Target sequence (a PID domain-containing protein from Strongyloidea, possibly a single domain of it): MDFTFSTCYLGDTKVRFFERFDSHNNVTHESYRSNEENVVDQIENAQIDGILPVEANELQKVNVRVSKHGVWISRNVDSTTVDRIPLVNIVFSLAYDDGFNKYNVAMVVKARQYEPEYKCHVFQCNSLREADEFLRKIDHLFDSVVDTIERREAEECEWVDV

Starting nanobody sequence: QWQLVESGGGLVQAGGSLRLSCTASGFRVSKNNMAWYRQTAGNEREWVAFIFRMGFTDYAKSVKGRFTISRDNAKNTVYLQMNSLKPEDTAVYYCATYEGFTLDPDYAHWGQGTPVTVSS

In silico complex, binder last:
Amino acid sequence: MDFTFSTCYLGDTKVRFFERFDSHNNVTHESYRSNEENVVDQIENAQIDGILPVEANELQKVNVRVSKHGVWISRNVDSTTVDRIPLVNIVFSLAYDDGFNKYNVAMVVKARQYEPEYKCHVFQCNSLREADEFLRKIDHLFDSVVDTIERREAEECEWVDV
Amino acid sequence: QWQLVESGGGLVQAGGSLRLSCTASGFRVSKNNMAWYRQTAGNEREWVAFIFRMGFTDYAKSVKGRFTISRDNAKNTVYLQMNSLKPEDTAVYYCATYEGFTLDPDYAHWGQGTPVTVSS
Repeated sequence: MDFTFSTCYLGDTKVRFFERFDSHNNVTHESYRSNEENVVDQIENAQIDGILPVEANELQKVNVRVSKHGVWISRNVDSTTVDRIPLVNIVFSLAYDDGFNKYNVAMVVKARQYEPEYKCHVFQCNSLREADEFLRKIDHLFDSVVDTIERREAEECEWVDV
Repeated sequence: QWQLVESGGGLVQAGGSLRLSCTASGFRVSKNNMAWYRQTAGNEREWVAFIFRMGFTDYAKSVKGRFTISRDNAKNTVYLQMNSLKPEDTAVYYCATYEGFTLDPDYAHWGQGTPVTVSS
């Protein structure tokens, strides 16, 4: 079942999170931060560097539709498509408090198997409840798709094996 | 409830191959992010490979091109195929899973580990 809501879209940035690299592009093994903390650090650095805004303006208001096909982002002002993110491309999502009474959702995607960096989409939600509901819906849809695939495979196995 | 059992470790010559298995019970590998980590004495666990719940994979730079993570959803099992093994790959290998969309290793479930020794 589709889930649609209005939120703000800060944009996207490239992230790495399983390994951290020093200024010489060498993997460092001395980090004690979690993968989610690494992603948040990179979003905040992008905001400091002016690559992403800290706060959305009116043109960044979007409608988000979440379905078994993925996440469709459209501009509130004219309904133009900002992005369509297939469900299979979403690798993880997290919510975090930005420290200024905003709740951001980071949705990390991998569009190509061989791409070295992940793309992180950042939404700015109005409340913790809205951010949590967004994350819960994505997770529920993943489970539903997997359940459907496994049920179909089990039915095929019963016909073949019996 | 959630259990992970690794197997397939052992002693192998440099340049050889091993396949590690991780059989899950209490949950479905198809619904959870799964990973392999490794640990040498006196060091923290080091990420090796990841398979995301929708099937994408990723690898540490040190093993990319030599190791392959895969899964068999029907057997509820994750594999790590390790080729062109080097003495530096000597470690205890751990299978891990993460509930939902977290990737925080502090909230991961871990197996007991399977030791791998690569001799020169």

The site combined hydrophobic surfaces with an acidic helix. On that helix, target Asp139, Asp143, Asp147 and Glu150 formed salt bridges with binder Arg28, Lys31 and Arg53. Binder Phe101 lay between the helix and the target strand running from Val91 to Ser93. Nearby, binder Trp47, Phe50, Phe52 and Leu103 gathered around target loop residue Phe18.

All structures and binding effects described here were computed, and none were measured. Numbering is sequential along each chain and follows no antibody scheme. Each round started from the parent, the best design up to that point.

In round 1, the binder with Phe50Val was expected to bind more avidly than the starting design, and became the parent. This CDR2 position kept its contact with target Phe18. Binder Asn33 gained a hydrogen bond to the backbone of target Val91, while binder Asp104 lost its backbone hydrogen bond to target Glu36. The smaller valine may have let the surfaces settle together while keeping a hydrophobic partner for Phe18.

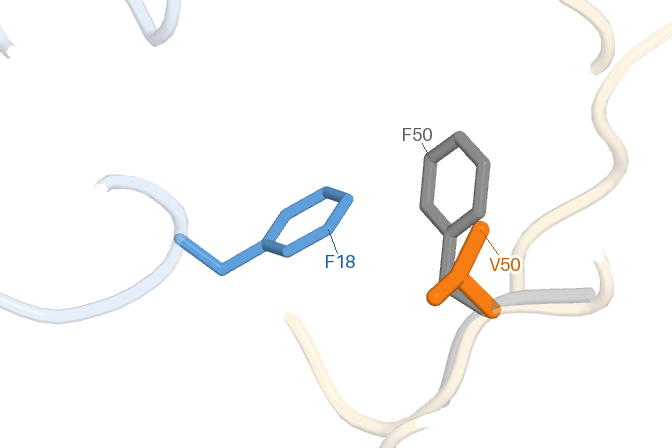
Phe50Val beside target Phe18, with the old side chain gray, the new one orange and target residues blue. Here and below, any dashes link polar atoms that lie close in one sampled model; only those that persist from model to model count as bonds in the text.

In round 2, Met54Lys in CDR2 probably made no real difference to predicted binding, and was not kept. Methionine had touched target Val88 and Phe142. Lysine retained Val88 but exchanged Phe142 for a hydrogen bond to target Asn89, so a polar gain may have offset a hydrophobic loss.

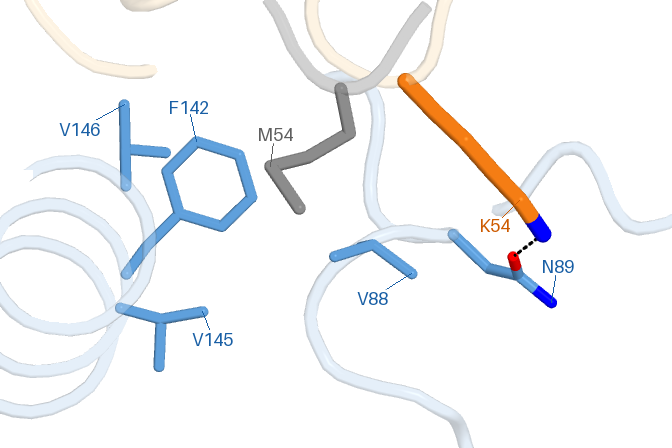
Met54Lys with target Val88, Asn89 and Phe142.

Following Lys31Tyr/Asn33Arg/Phe56Trp in round 3, the nanobody was predicted to bind far less tightly, and the parent stood. In CDR1, Tyr31 replaced a salt bridge to target Asp147 with a hydrogen bond, and Arg33 traded the bond to target Val91 for a salt bridge with target Glu36. In CDR2, Trp56 stayed against target Lys110 and bonded to the Val88 backbone, but left Asn89 and Gln113. The whole binder shifted, taking its Val50 and Phe52 off target Phe18. Three larger side chains may have been too much to accommodate, though none was tested alone.

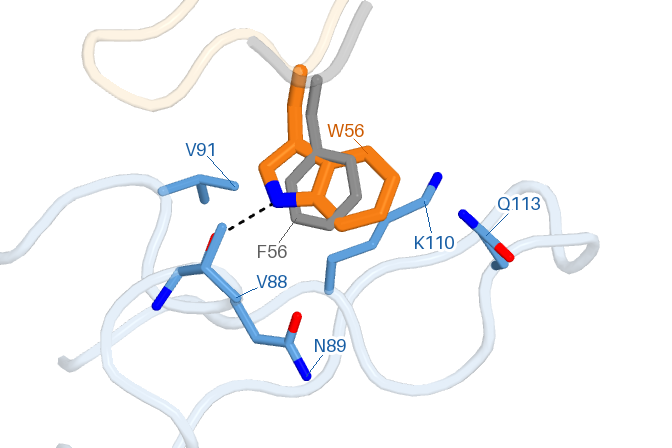
Phe56Trp with target Val88, Asn89, Lys110 and Gln113.

The Phe56Asn/Asp58Ile/Phe101Tyr change in round 4 hurt modelled binding badly and was dropped. The variant could not be placed reliably on the target, so its contacts were unknown. Isoleucine could not have made the hydrogen bond from CDR2 Asp58 to target Tyr118, and tyrosine added a hydroxyl at a CDR3 position with mostly hydrophobic neighbours. Either might have contributed, as might losing the ring at binder position 56.

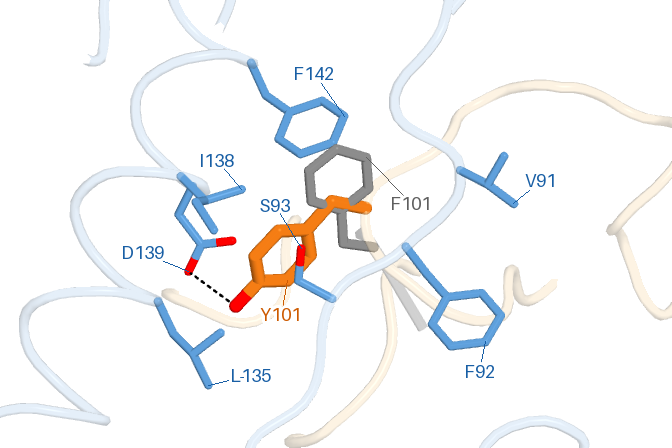
Phe101Tyr with target Val91, Phe92, Ile138 and Phe142.

For Arg28Tyr/Asp58Ser/Gly100His in round 5, the predicted binding outlook was strongly negative, and the parent stayed. Again no dependable complex emerged. Binder Arg28 and Gly100 had only grazed target Glu150 and Asp139, respectively, whereas Asp58 had bonded to target Tyr118. That made the Asp58 substitution a suspect without isolating it.

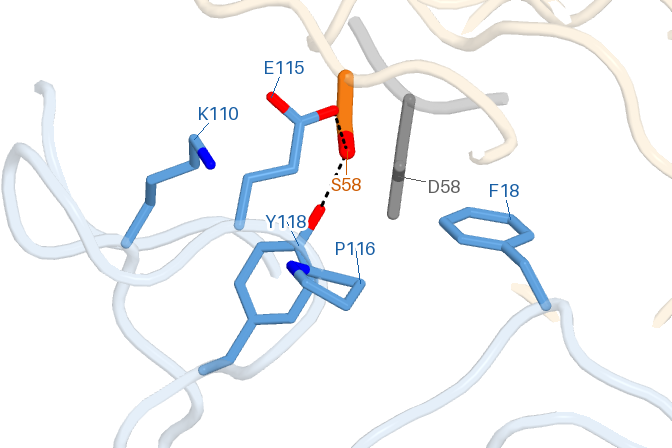
Asp58Ser with target Phe18, Lys110 and Tyr118.

In round 6, the Val50Phe/Arg53Leu/Pro105Glu variant was computed to engage the target far less strongly than the parent did, and was discarded. Restoring binder Phe50 undid round 1, and the Asn33 bond to target Val91 disappeared. In CDR2, Leu53 touched target Val146 but gave up arginine's salt bridges to Asp139 and Asp143 and its contact with Phe142. In CDR3, Glu105 left target Ser34 and hydrogen-bonded to Asn35. The reversion plausibly contributed, but the three effects could not be separated.

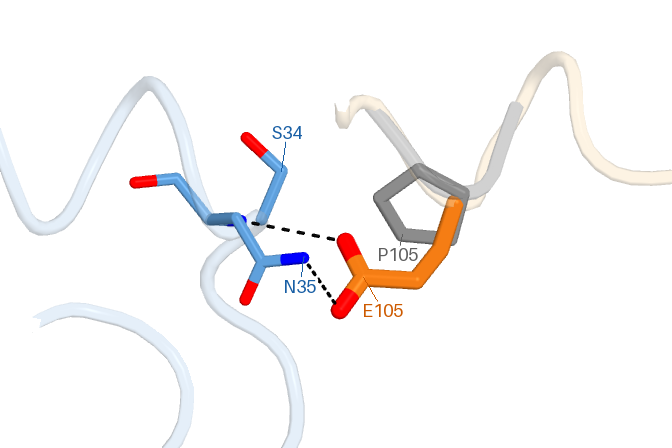
Pro105Glu with target Ser34 and Asn35.

In round 7, the binder with Phe56Gln was expected to bind more avidly than the parent, and replaced it. The ring had rested on target Asn89, Lys110 and Gln113. Glutamine instead hydrogen-bonded to the backbone of target Val88, and binder Asp58 gained packing against target Tyr118. This largely polar patch apparently suited a slimmer, more flexible side chain.

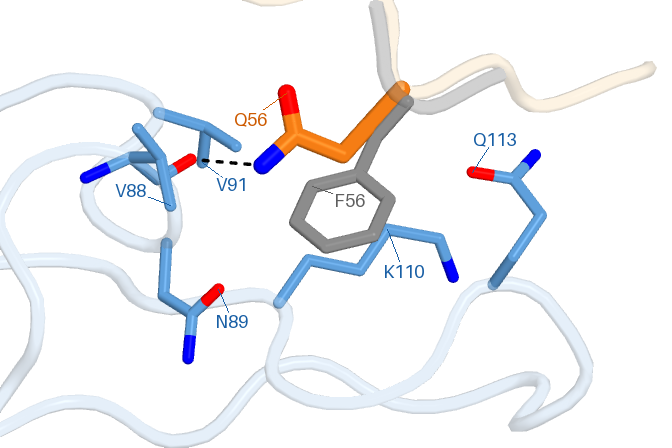
Phe56Gln with target Val88, Asn89, Lys110 and Gln113.

In round 8, Gly100Arg in CDR3 probably impaired binding, according to the prediction, and was not kept. Glycine had made no consistent contact, while arginine formed salt bridges with target Asp139 and Asp143. However, binder Arg53 lost its own bridge to Asp143, and binder Asp58 and Phe101 lost packing against target Tyr118 and Phe92, respectively. The new arginine seemed to compete for acids that already had a partner.

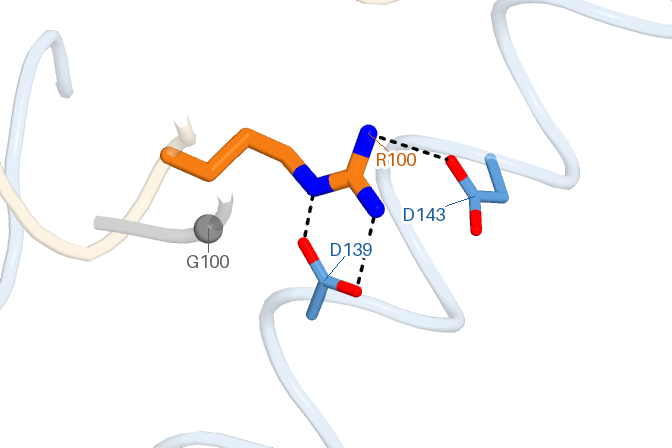
Gly100Arg with target Asp139 and Asp143.

Following Arg53Asp in round 9, the nanobody was predicted to bind far less tightly, and the parent was retained. No reliable bound arrangement was found. The substitution put a negative charge where arginine had paired with target Asp139 and Asp143, making repulsion the likely cause.

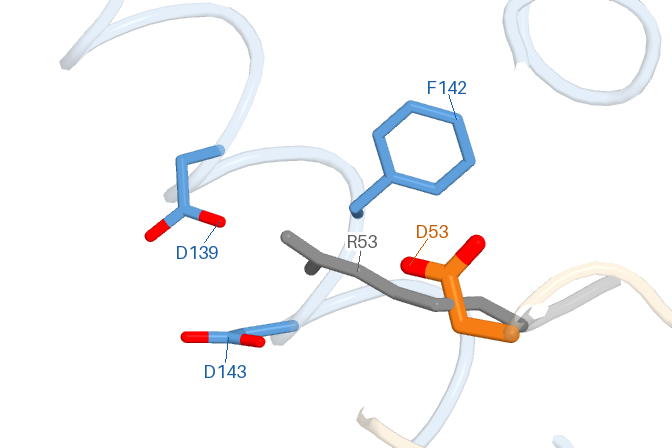
Arg53Asp laid onto the parent's pose, with target Asp139, Phe142 and Asp143.

The Phe101Leu change in round 10 was about neutral for modelled binding and was not adopted. Phenylalanine had contacted target Phe92, Ser93 and Asp139, whereas leucine lay against Asp139 and Phe142. An aromatic ring therefore seemed unnecessary here.

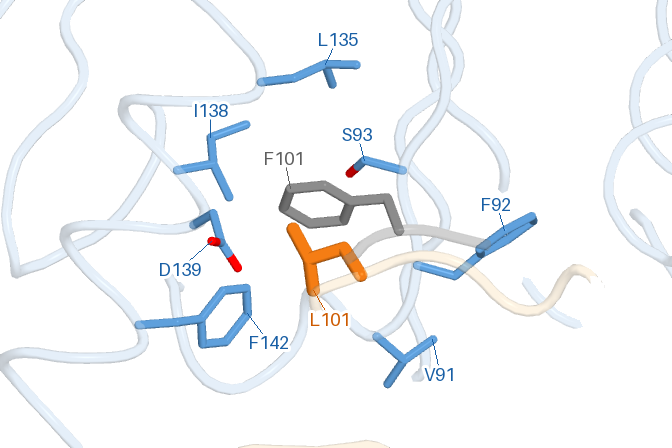
Phe101Leu with target Phe92, Ser93, Asp139 and Phe142.

For Ser30Gly in round 11, the predicted binding outlook was roughly neutral, leaving the parent unchanged. This CDR1 position lost its hydrogen bond to target Glu150 and only brushed that residue and Val146. The bond apparently added little, as is common where water can supply an alternative partner.

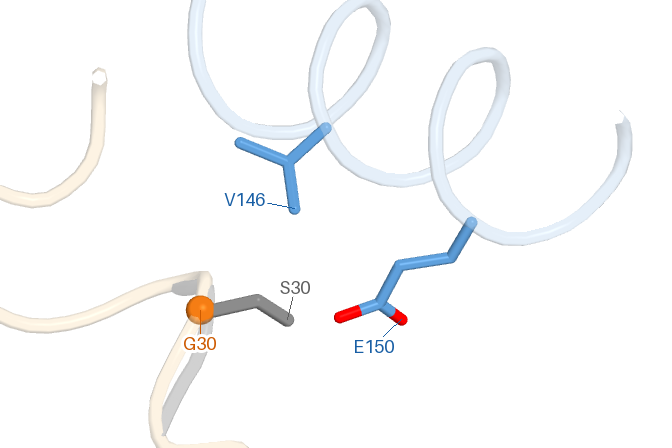
Ser30Gly with target Val146 and Glu150.

In round 12, the Arg53Ile/Gln56Leu/Phe101Leu variant was computed to engage the target more strongly than the parent did, and was carried forward. Ile53 kept the contact with target Phe142 without the salt bridges. Leu56 exchanged the bond to target Val88 for packing against Lys110. Leu101 nestled against target Val91, Phe92 and Phe142 and formed a backbone-to-backbone hydrogen bond with Ser93, while binder Thr102 lost its bond to target Glu36. A closer fit along the strand may have outweighed the polar losses. Since Phe101Leu alone had been neutral, the gain appeared to need at least one of the other substitutions.

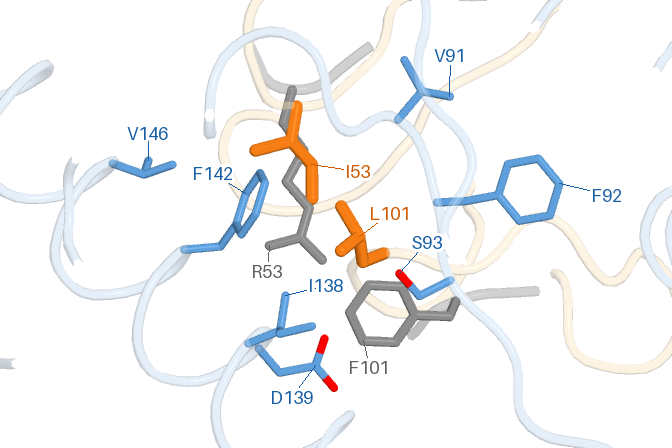
Phe101Leu and Arg53Ile with target Val91, Phe92, Ser93 and Phe142.

In round 13, the binder with Pro105Leu was expected to bind about as avidly as the parent, which stayed in place. Proline had rested on target Ser34, and leucine only skimmed Asn35. That CDR3 contact seemed dispensable.

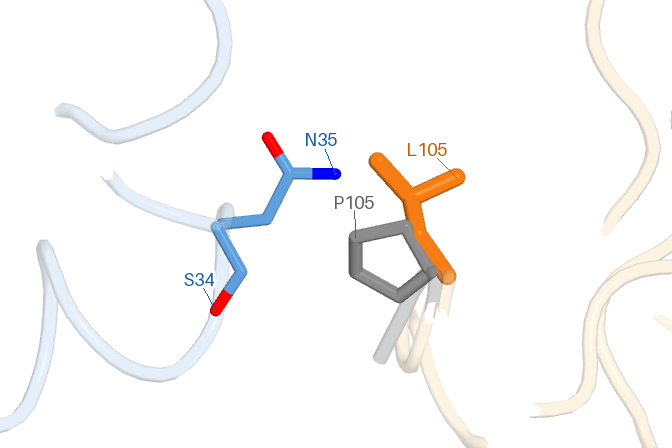
Pro105Leu with target Ser34 and Asn35.

In round 14, Asp58Pro was predicted to impair binding severely and was dropped. Aspartate had lain against target Lys110 and hydrogen-bonded to Tyr118, but the variant had no trustworthy placement. Proline could not supply that bond and may also have distorted the CDR2 backbone.

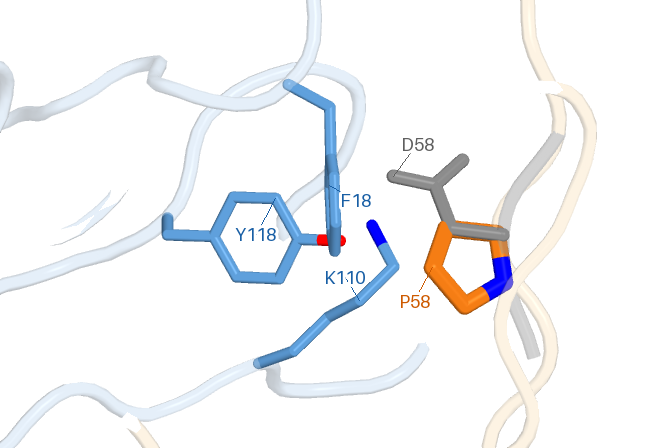
Asp58Pro laid onto the parent's pose, with target Phe18, Lys110 and Tyr118.

Following Phe52Tyr/Thr57Leu/Asp58Ser in round 15, the nanobody was predicted to bind far less tightly, and these CDR2 substitutions were rejected. How the variant would sit was unresolved. Binder Phe52 had touched target Phe18, Val91 and Tyr118, where an added hydroxyl might fit poorly, while Thr57 had scarcely reached target Lys110. Replacing Asp58 again accompanied a large loss, though its share was uncertain.

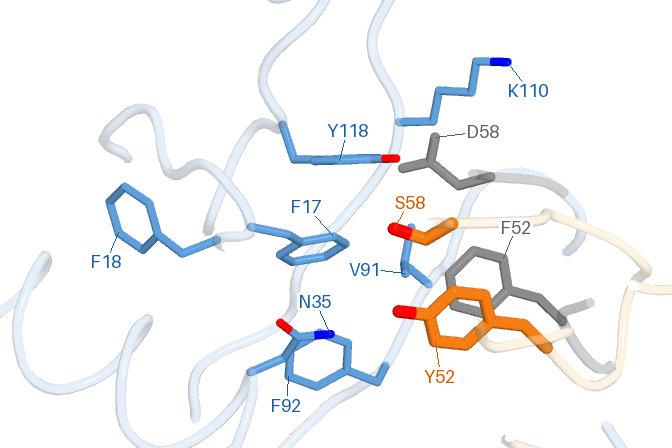
Phe52Tyr and Asp58Ser with target Phe18, Val91, Lys110 and Tyr118.

The best design overall came from round 12. It carried Phe50Val/Arg53Ile/Phe56Leu/Phe101Leu, had a confidently modelled interface, and was predicted to bind far better than the start.

Final nanobody sequence: QWQLVESGGGLVQAGGSLRLSCTASGFRVSKNNMAWYRQTAGNEREWVAVIFIMGLTDYAKSVKGRFTISRDNAKNTVYLQMNSLKPEDTAVYYCATYEGLTLDPDYAHWGQGTPVTVSS

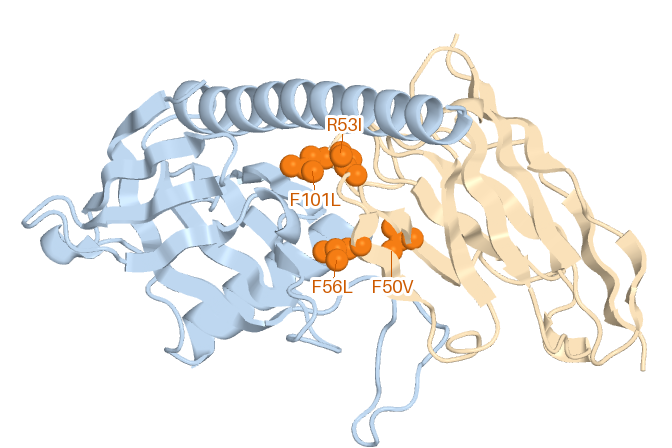
The final complex, with the target pale blue, the binder pale orange and side chains that differ from the start as orange spheres.

Taken together, the predictions favored a hydrophobic core with well-placed hydrogen bonds. Binder Trp47, Val50, Phe52 and Leu103 surrounded target Phe18, with valine preferred to phenylalanine at position 50. Binder Ile53, Met54 and Leu101 covered target Phe142, while binder Asn33 and Leu101 bonded to the target strand's backbone. Binder position 56 did best with glutamine or, alongside Ile53 and Leu101, leucine. Binder Asp58 appeared worth preserving for its bond to target Tyr118: every variant lacking it fared far worse, although only proline was tested alone. Basic Arg28 and Lys31 on the binder remained paired with the acidic helix, and positions 30, 54 and 105 each tolerated a substitution. The predictions disfavored an acid at binder position 53, an arginine at 100 alongside Arg53, and enlarging positions 31, 33 and 56 together.